Scientist: The target is a DUF5629 domain-containing protein from Pseudomonadaceae: MTDATPNLSSALNDSDMLIINGLHAFEFTFDQHLLIESMDGRDLKRWKFSPEQLAAATFDESLQSWLLINEDGEHRLVCLSAFTGNNNDEDEADADA

The starting design is a nanobody: QVQLQESGGGLVQAGGSLRLSCAASGYIFLIRATAWYRQAPGKEREFVAAIRIGGGTNYADSVKGRFTISRDNAKNTVYLQMNSLKPEDTAVYYCAAAVRIGYRNTLYWGQGTQVTVSS

In silico complex, binder last:
Amino acid sequence: MTDATPNLSSALNDSDMLIINGLHAFEFTFDQHLLIESMDGRDLKRWKFSPEQLAAATFDESLQSWLLINEDGEHRLVCLSAFTGNNNDEDEADADA
Amino acid sequence: QVQLQESGGGLVQAGGSLRLSCAASGYIFLIRATAWYRQAPGKEREFVAAIRIGGGTNYADSVKGRFTISRDNAKNTVYLQMNSLKPEDTAVYYCAAAVRIGYRNTLYWGQGTQVTVSS
Repeated sequence: MTDATPNLSSALNDSDMLIINGLHAFEFTFDQHLLIESMDGRDLKRWKFSPEQLAAATFDESLQSWLLINEDGEHRLVCLSAFTGNNNDEDEADADA
Repeated sequence: QVQLQESGGGLVQAGGSLRLSCAASGYIFLIRATAWYRQAPGKEREFVAAIRIGGGTNYADSVKGRFTISRDNAKNTVYLQMNSLKPEDTAVYYCAAAVRIGYRNTLYWGQGTQVTVSS
């Protein structure tokens, strides 16, 4: 555990895609609220997090992912950086629903 | 601002192979990732594979080991090599480019290319 605590705003800014609850998401906006959209074989799914909910996010070092909580429950978010060549498919990580 | 053109679809027998191409034009420097989605008749569009600008790749479980995504930066083209094709791979395949402007990632879609796998 030699790395500094990650910053979610920086992780989102550096990300070219997200994995939320195991779903690949390429459409997201994070200026104040985080809004994420993903196709999951059904209708378009959406997640929304307020600035307060984002500030309460915690990083899970073992799963290399963020835990976010909103009114719909707990959500697991993986931020995949545009600048790291992560070839692992992390869409199989468990959802906290 | 970004235009995508898919090609390489067609009819193929089960067990065969196809290579799809997605050529990008316009403001291509804004692209952070390119993905393939597919939509079979009567089903929703589903993720197939992605390649990110740094070279990382992601695959749906149903295609792992059979499909390979790659990129030729000189041609601004992303490829999907599809091997060991099955009838359930029959779908319209869409190329999508994730574009970053400010605090927003959004997808631009191609028109799709039909892949039909006969038994």

Numbering is sequential along each chain, not by an antibody scheme. How does the nanobody sit?

Colleague: Every structure and outcome here is computed, not measured. Binder A33, A35, Y37, F47, A50, A98 and L107 surround target F26. The CDR3 loop pairs its backbone with target F28 and F30, while CDR2 reaches target D16, M17 and the stretch following L80.

Scientist: Take R to K at binder position 52. The arginine touches target D16, M17, L80 and N86, hydrogen-bonding to the S81 and N86 backbones. Is the variant stronger or weaker?

Colleague: Far weaker, in the prediction. Lysine keeps only target D16 and the S81 bond. Charge alone probably cannot replace arginine's broad, hydrogen-bonding tip.

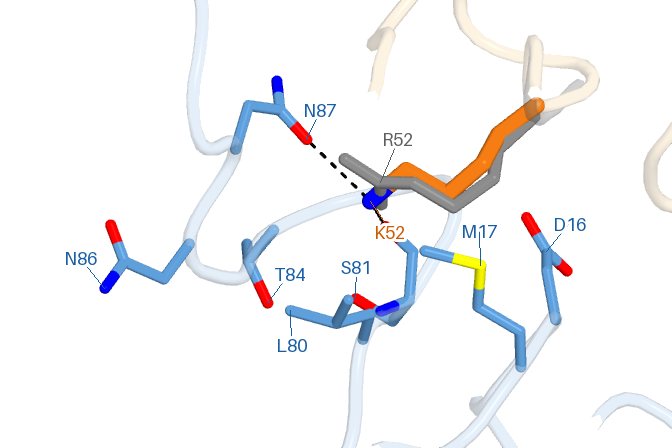
R to K at position 52, old side chain gray and new orange, with target D16, M17, L80, S81 and N86 in blue. Dashes in these pictures mark polar contacts in a single prediction; a bond that most other predictions lack is treated as absent in the text.

Scientist: Binder L107 rests on target F26 and E27. Would L to D at position 107 disrupt binding?

Colleague: Yes, predicted binding is badly disrupted. No reliable pose emerges, but a carboxylate plausibly suits neither the aromatic ring nor the neighbouring acid.

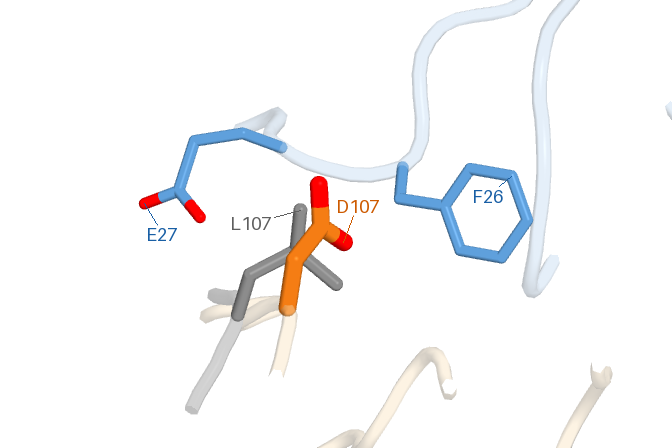
L to D at position 107, with target F26 and E27.

Scientist: Binder Y103 touches target F30 and D31, pairing backbones with F30. How does Y to F at position 103 affect recognition?

Colleague: Predicted recognition is essentially the same, so tyrosine stays. Those contacts persist, suggesting the hydroxyl adds little.

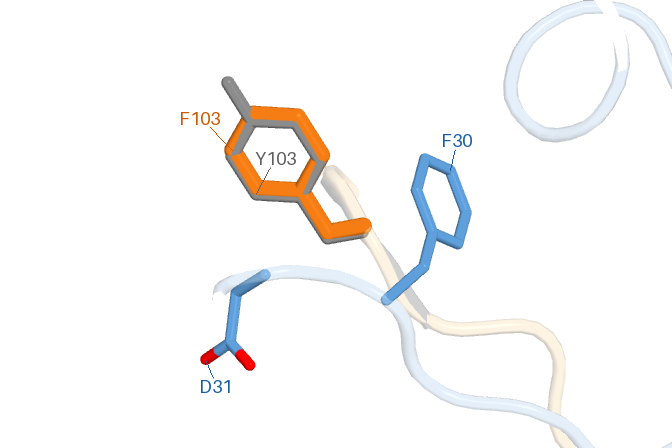
Y to F at position 103, with target F30 and D31.

Scientist: Binder R32 lies against target D16. Does R to Y at position 32 make a stronger binder or a weaker one?

Colleague: A much weaker one is predicted. Tyrosine touches target D16 and A82, but CDR2 loses bonds to target A82 and N86. A positive charge probably suits the aspartate better.

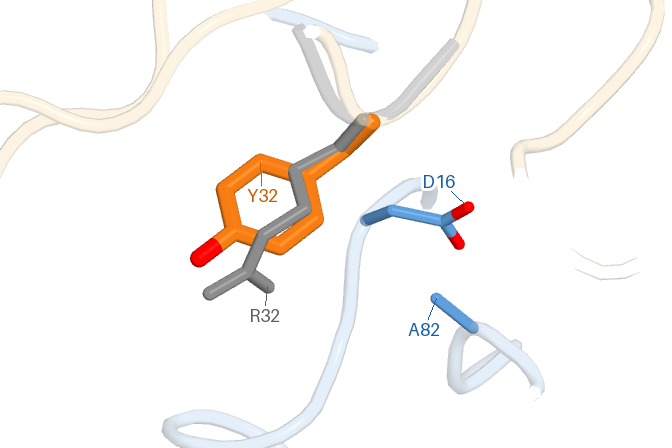
R to Y at position 32, the old binder overlaid on the new pose, with target D16 and A82.

Scientist: Binder R104 only grazes target F28, T29 and F30. Would R to F at position 104 disrupt binding?

Colleague: No, modelled binding looks undisturbed. Phenylalanine settles against target T29, while contacts elsewhere come and go without evident net benefit.

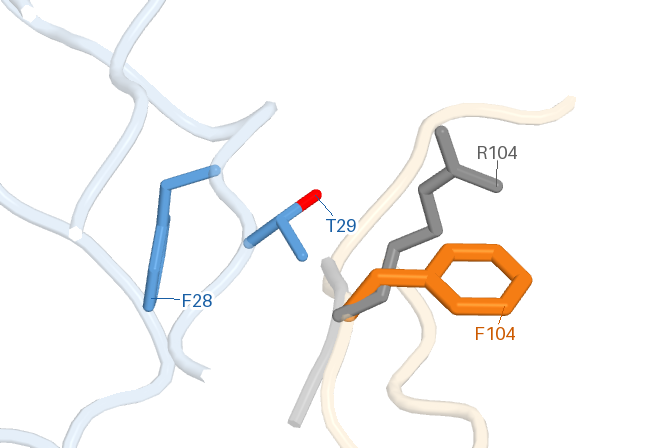
R to F at position 104, with target F28 and T29.

Scientist: And what does R to N at position 104, replacing that same lightly engaged arginine, do to recognition?

Colleague: Computed recognition hardly changes, although asparagine hydrogen-bonds to target T29. The position seems tolerant, and the start remains the running best.

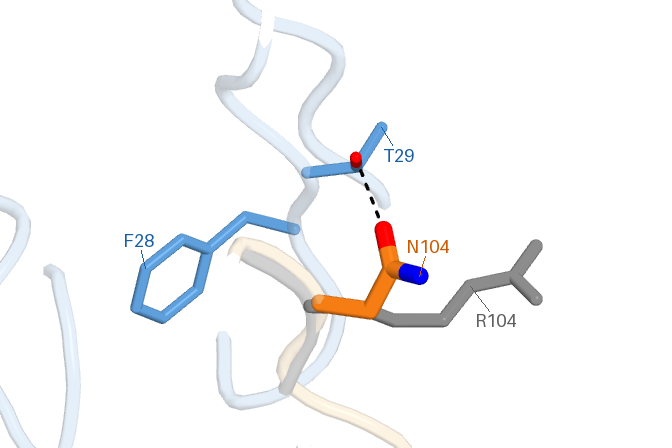
R to N at position 104, with target F28 and T29.

Scientist: The next trial combines R to F at position 52 with R to Y at position 100. Binder R52 bonds to target S81 and N86; binder R100 bonds to the backbone of target L12, N13 and S15 and touches F30. Stronger or weaker?

Colleague: Far weaker, as modelled, and the pose shifts. Binder F52 touches target D16, M17, L80 and A82 without hydrogen bonds, and binder Y100 finds no lasting contact. Losing the arginines' bonds probably hurts, though this trial cannot apportion blame.

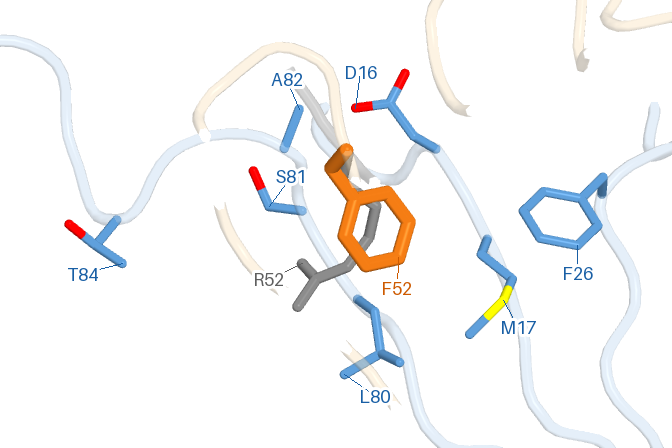
R to F at position 52, with target D16, M17, L80, S81 and A82.

Scientist: Would L to Y at position 107, replacing the leucine on target F26 and E27, disrupt binding?

Colleague: Yes, severely, in the prediction. Tyrosine keeps both contacts, but binder A33 leaves target F26 and binder R52 leaves target M17. Taken with the aspartate result, this suggests a need for a moderately sized nonpolar side chain.

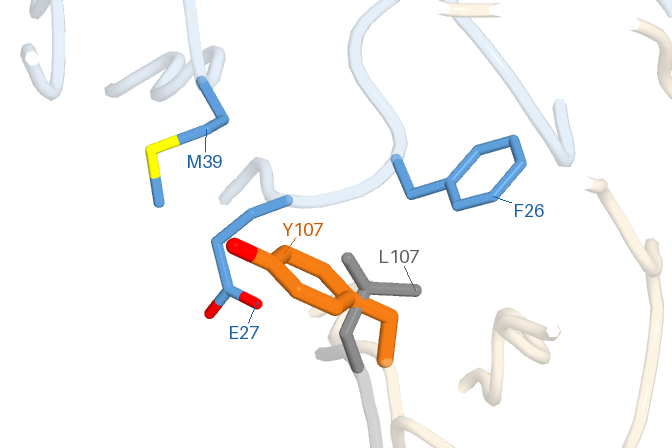
L to Y at position 107, with target F26, E27 and M39.

Scientist: Binder G102 just brushes target F30. Can you help me understand how G to A at position 102 affects recognition?

Colleague: Predicted recognition improves, making this the running best. Alanine still only brushes target F30, so contacts don't explain the gain. It may stiffen the loop, since alanine allows fewer backbone shapes than glycine.

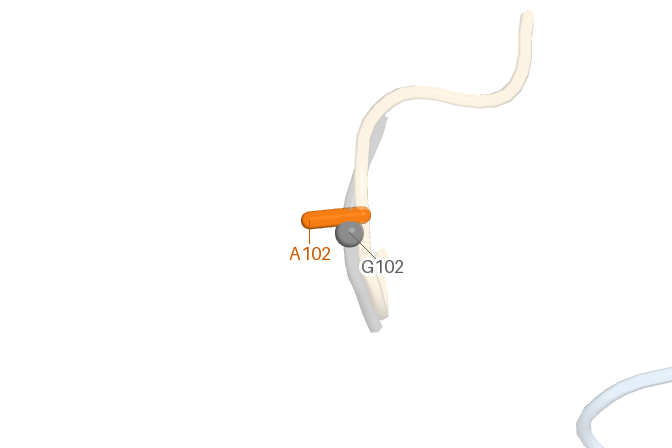
G to A at position 102, with no target residue near enough to draw.

Scientist: Binder A98 sits on target F26. Is A to F at position 98 stronger or weaker than the running best?

Colleague: It is expected to be far weaker. The pose is too uncertain to read, but there may be no room for another ring.

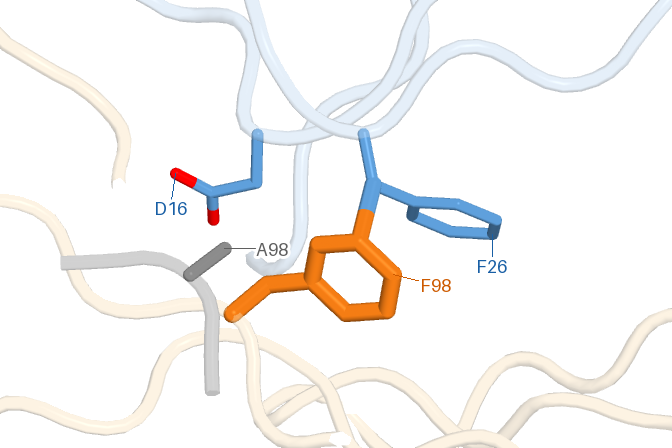
A to F at position 98, with target D16 and F26.

Scientist: Binder G56 hardly meets target N86. Would G to R at position 56 disrupt binding?

Colleague: Yes, computed binding falls sharply. Arginine bonds to the backbone of target S81 and T84, but binder R52 loses its bond to target T84, and binder N105 its bond to target D16. The newcomer may displace more useful interactions.

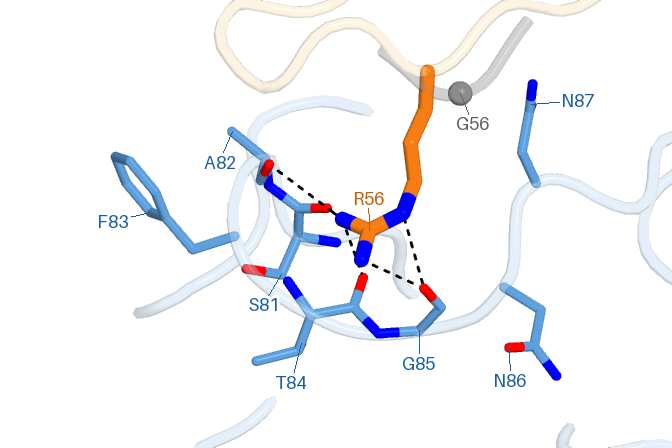
G to R at position 56, with target S81 through N87.

Scientist: How does recognition respond to G to N at position 54 together with A to G at position 98? Binder G54 skims target A82, and binder A98 touches target F26.

Colleague: Modelled recognition suffers greatly. Binder N54 bonds to the target S81 backbone, binder G98 has no stable contact, and binder R32 loses its salt bridge to target D16. Either swap could be responsible.

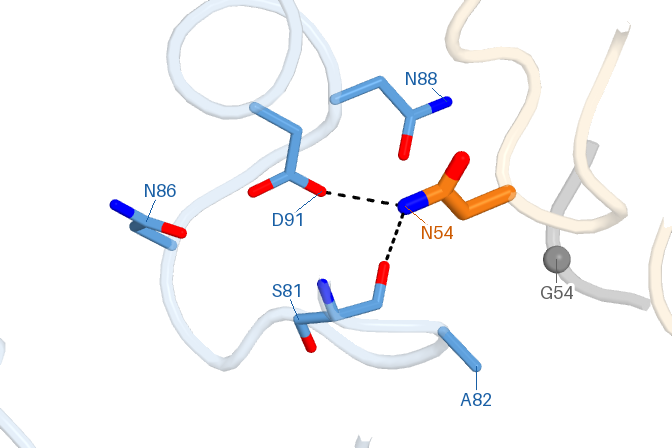
G to N at position 54, with target S81, A82 and N86.

Scientist: Then take A to G at position 98 alone, replacing the alanine against target F26. Stronger or weaker?

Colleague: Far weaker by prediction, so this swap suffices for a large loss. Glycine holds no steady contact, and binder N105 loses its bond to target D16. With phenylalanine also faring badly, a methyl seems to be what fits.

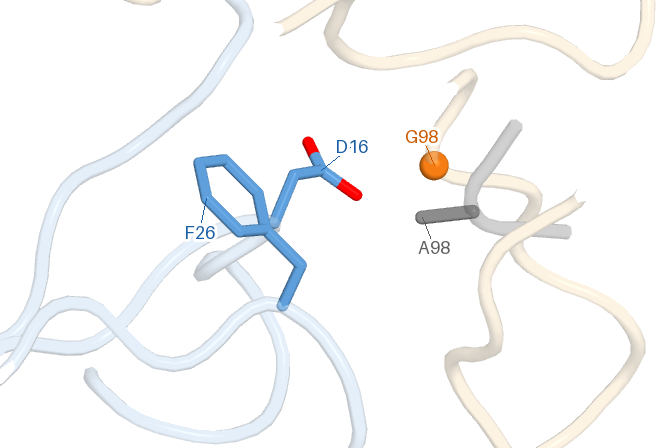
A to G at position 98, with target D16 and F26.

Scientist: Binder N105 bonds to the target D16 backbone, and both touches and pairs backbones with target F28. Would N to Q at position 105 disrupt binding?

Colleague: No, it enhances predicted binding and joins A102 in the running best. Glutamine keeps those contacts and adds a bond to the target F26 backbone, probably through its longer reach. Binder R32 and T106 also gain bonds to target S15 and E27, respectively.

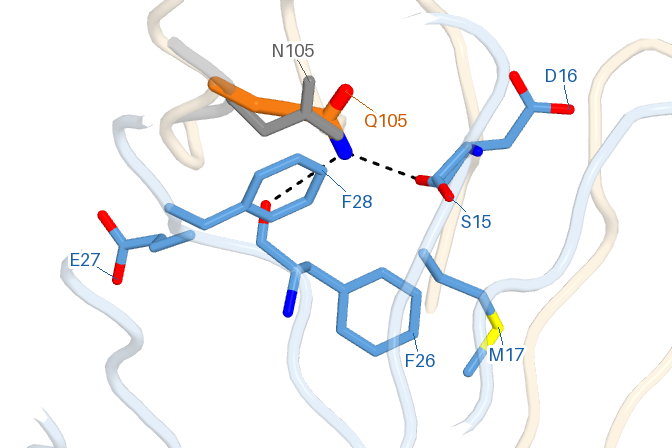
N to Q at position 105, with target D16, F26 and F28.

Scientist: What does G to N at position 54 do to recognition as a single swap? The glycine still only skims target A82.

Colleague: Predicted recognition suffers, so glycine stays. Asparagine touches target A82 and bonds to the S81 and T84 backbones, but binder R52 loses its bond to target T84. Binder R52 also replaces R32 in the salt bridge to target D16. The rearrangement may cost more than it gains.

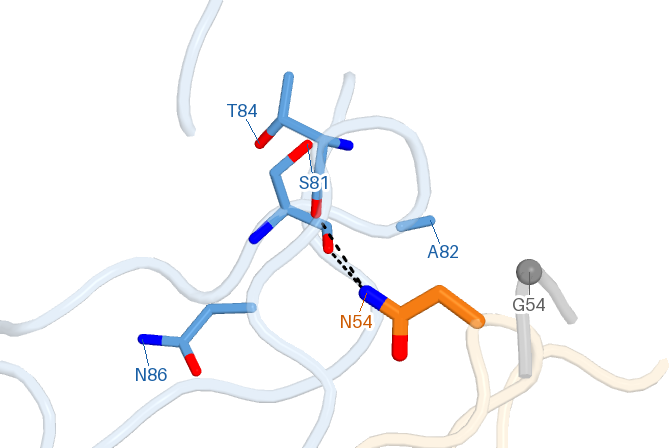
G to N at position 54, with target S81, A82, T84 and N86.

Scientist: Consider I to R at position 53 with N to M at position 58. Binder I53 now grazes target D16 and A82, and binder N58 touches target M17. Stronger or weaker?

Colleague: Stronger, as predicted, and both swaps are kept. Binder R53 rests on target A82, while binder M58 spans target M17 and H24, a surface that plausibly suits a flexible nonpolar chain. Closer packing may explain the gain, but neither swap can be credited alone.

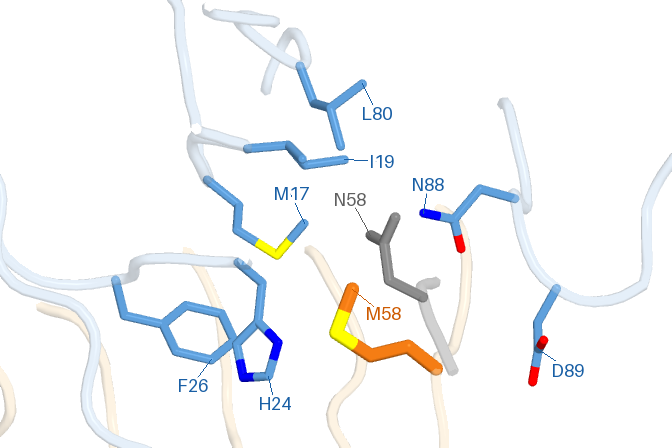
N to M at position 58, with target M17, I19, H24 and L80.

Scientist: Which design is best overall?

Colleague: The one carrying R53, M58, A102 and Q105, predicted to bind far better than the start, with a confidently modelled interface: QVQLQESGGGLVQAGGSLRLSCAASGYIFLIRATAWYRQAPGKEREFVAAIRRGGGTMYADSVKGRFTISRDNAKNTVYLQMNSLKPEDTAVYYCAAAVRIAYRQTLYWGQGTQVTVSS

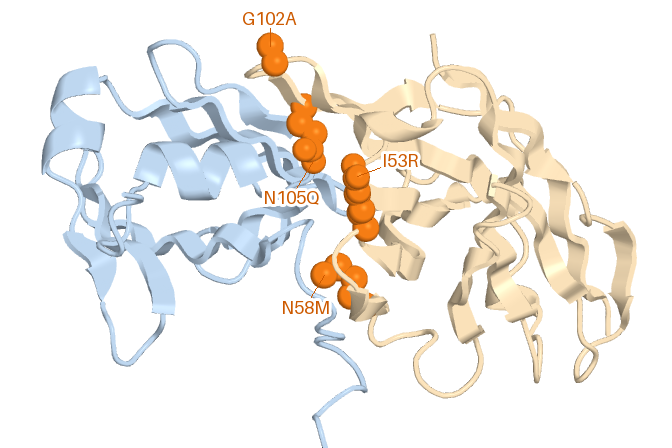
The final complex, target pale blue and binder pale orange, with side chains that differ from the start as orange spheres.

Scientist: So what does this target want from a binder?

Colleague: The predictions favor a snug nonpolar seat for target F26, with alanine at binder position 98 and leucine at 107. Around it, they favor long side chains that donate hydrogen bonds to the target's backbone: binder R32 and R52 near the acidic target D16, binder Q105, and probably binder R100, though that is never changed alone. They also favor alanine at binder 102, and R53 with M58 as a pair.

Binder 103 tolerates losing its hydroxyl, and 104 accepts quite different residues. The changes to avoid in the binder are resizing 98, putting an acid or a bulky ring at 107, giving up arginine at 32 or 52, and adding polar side chains at glycines 54 and 56, where new hydrogen bonds appear to come at the expense of existing ones.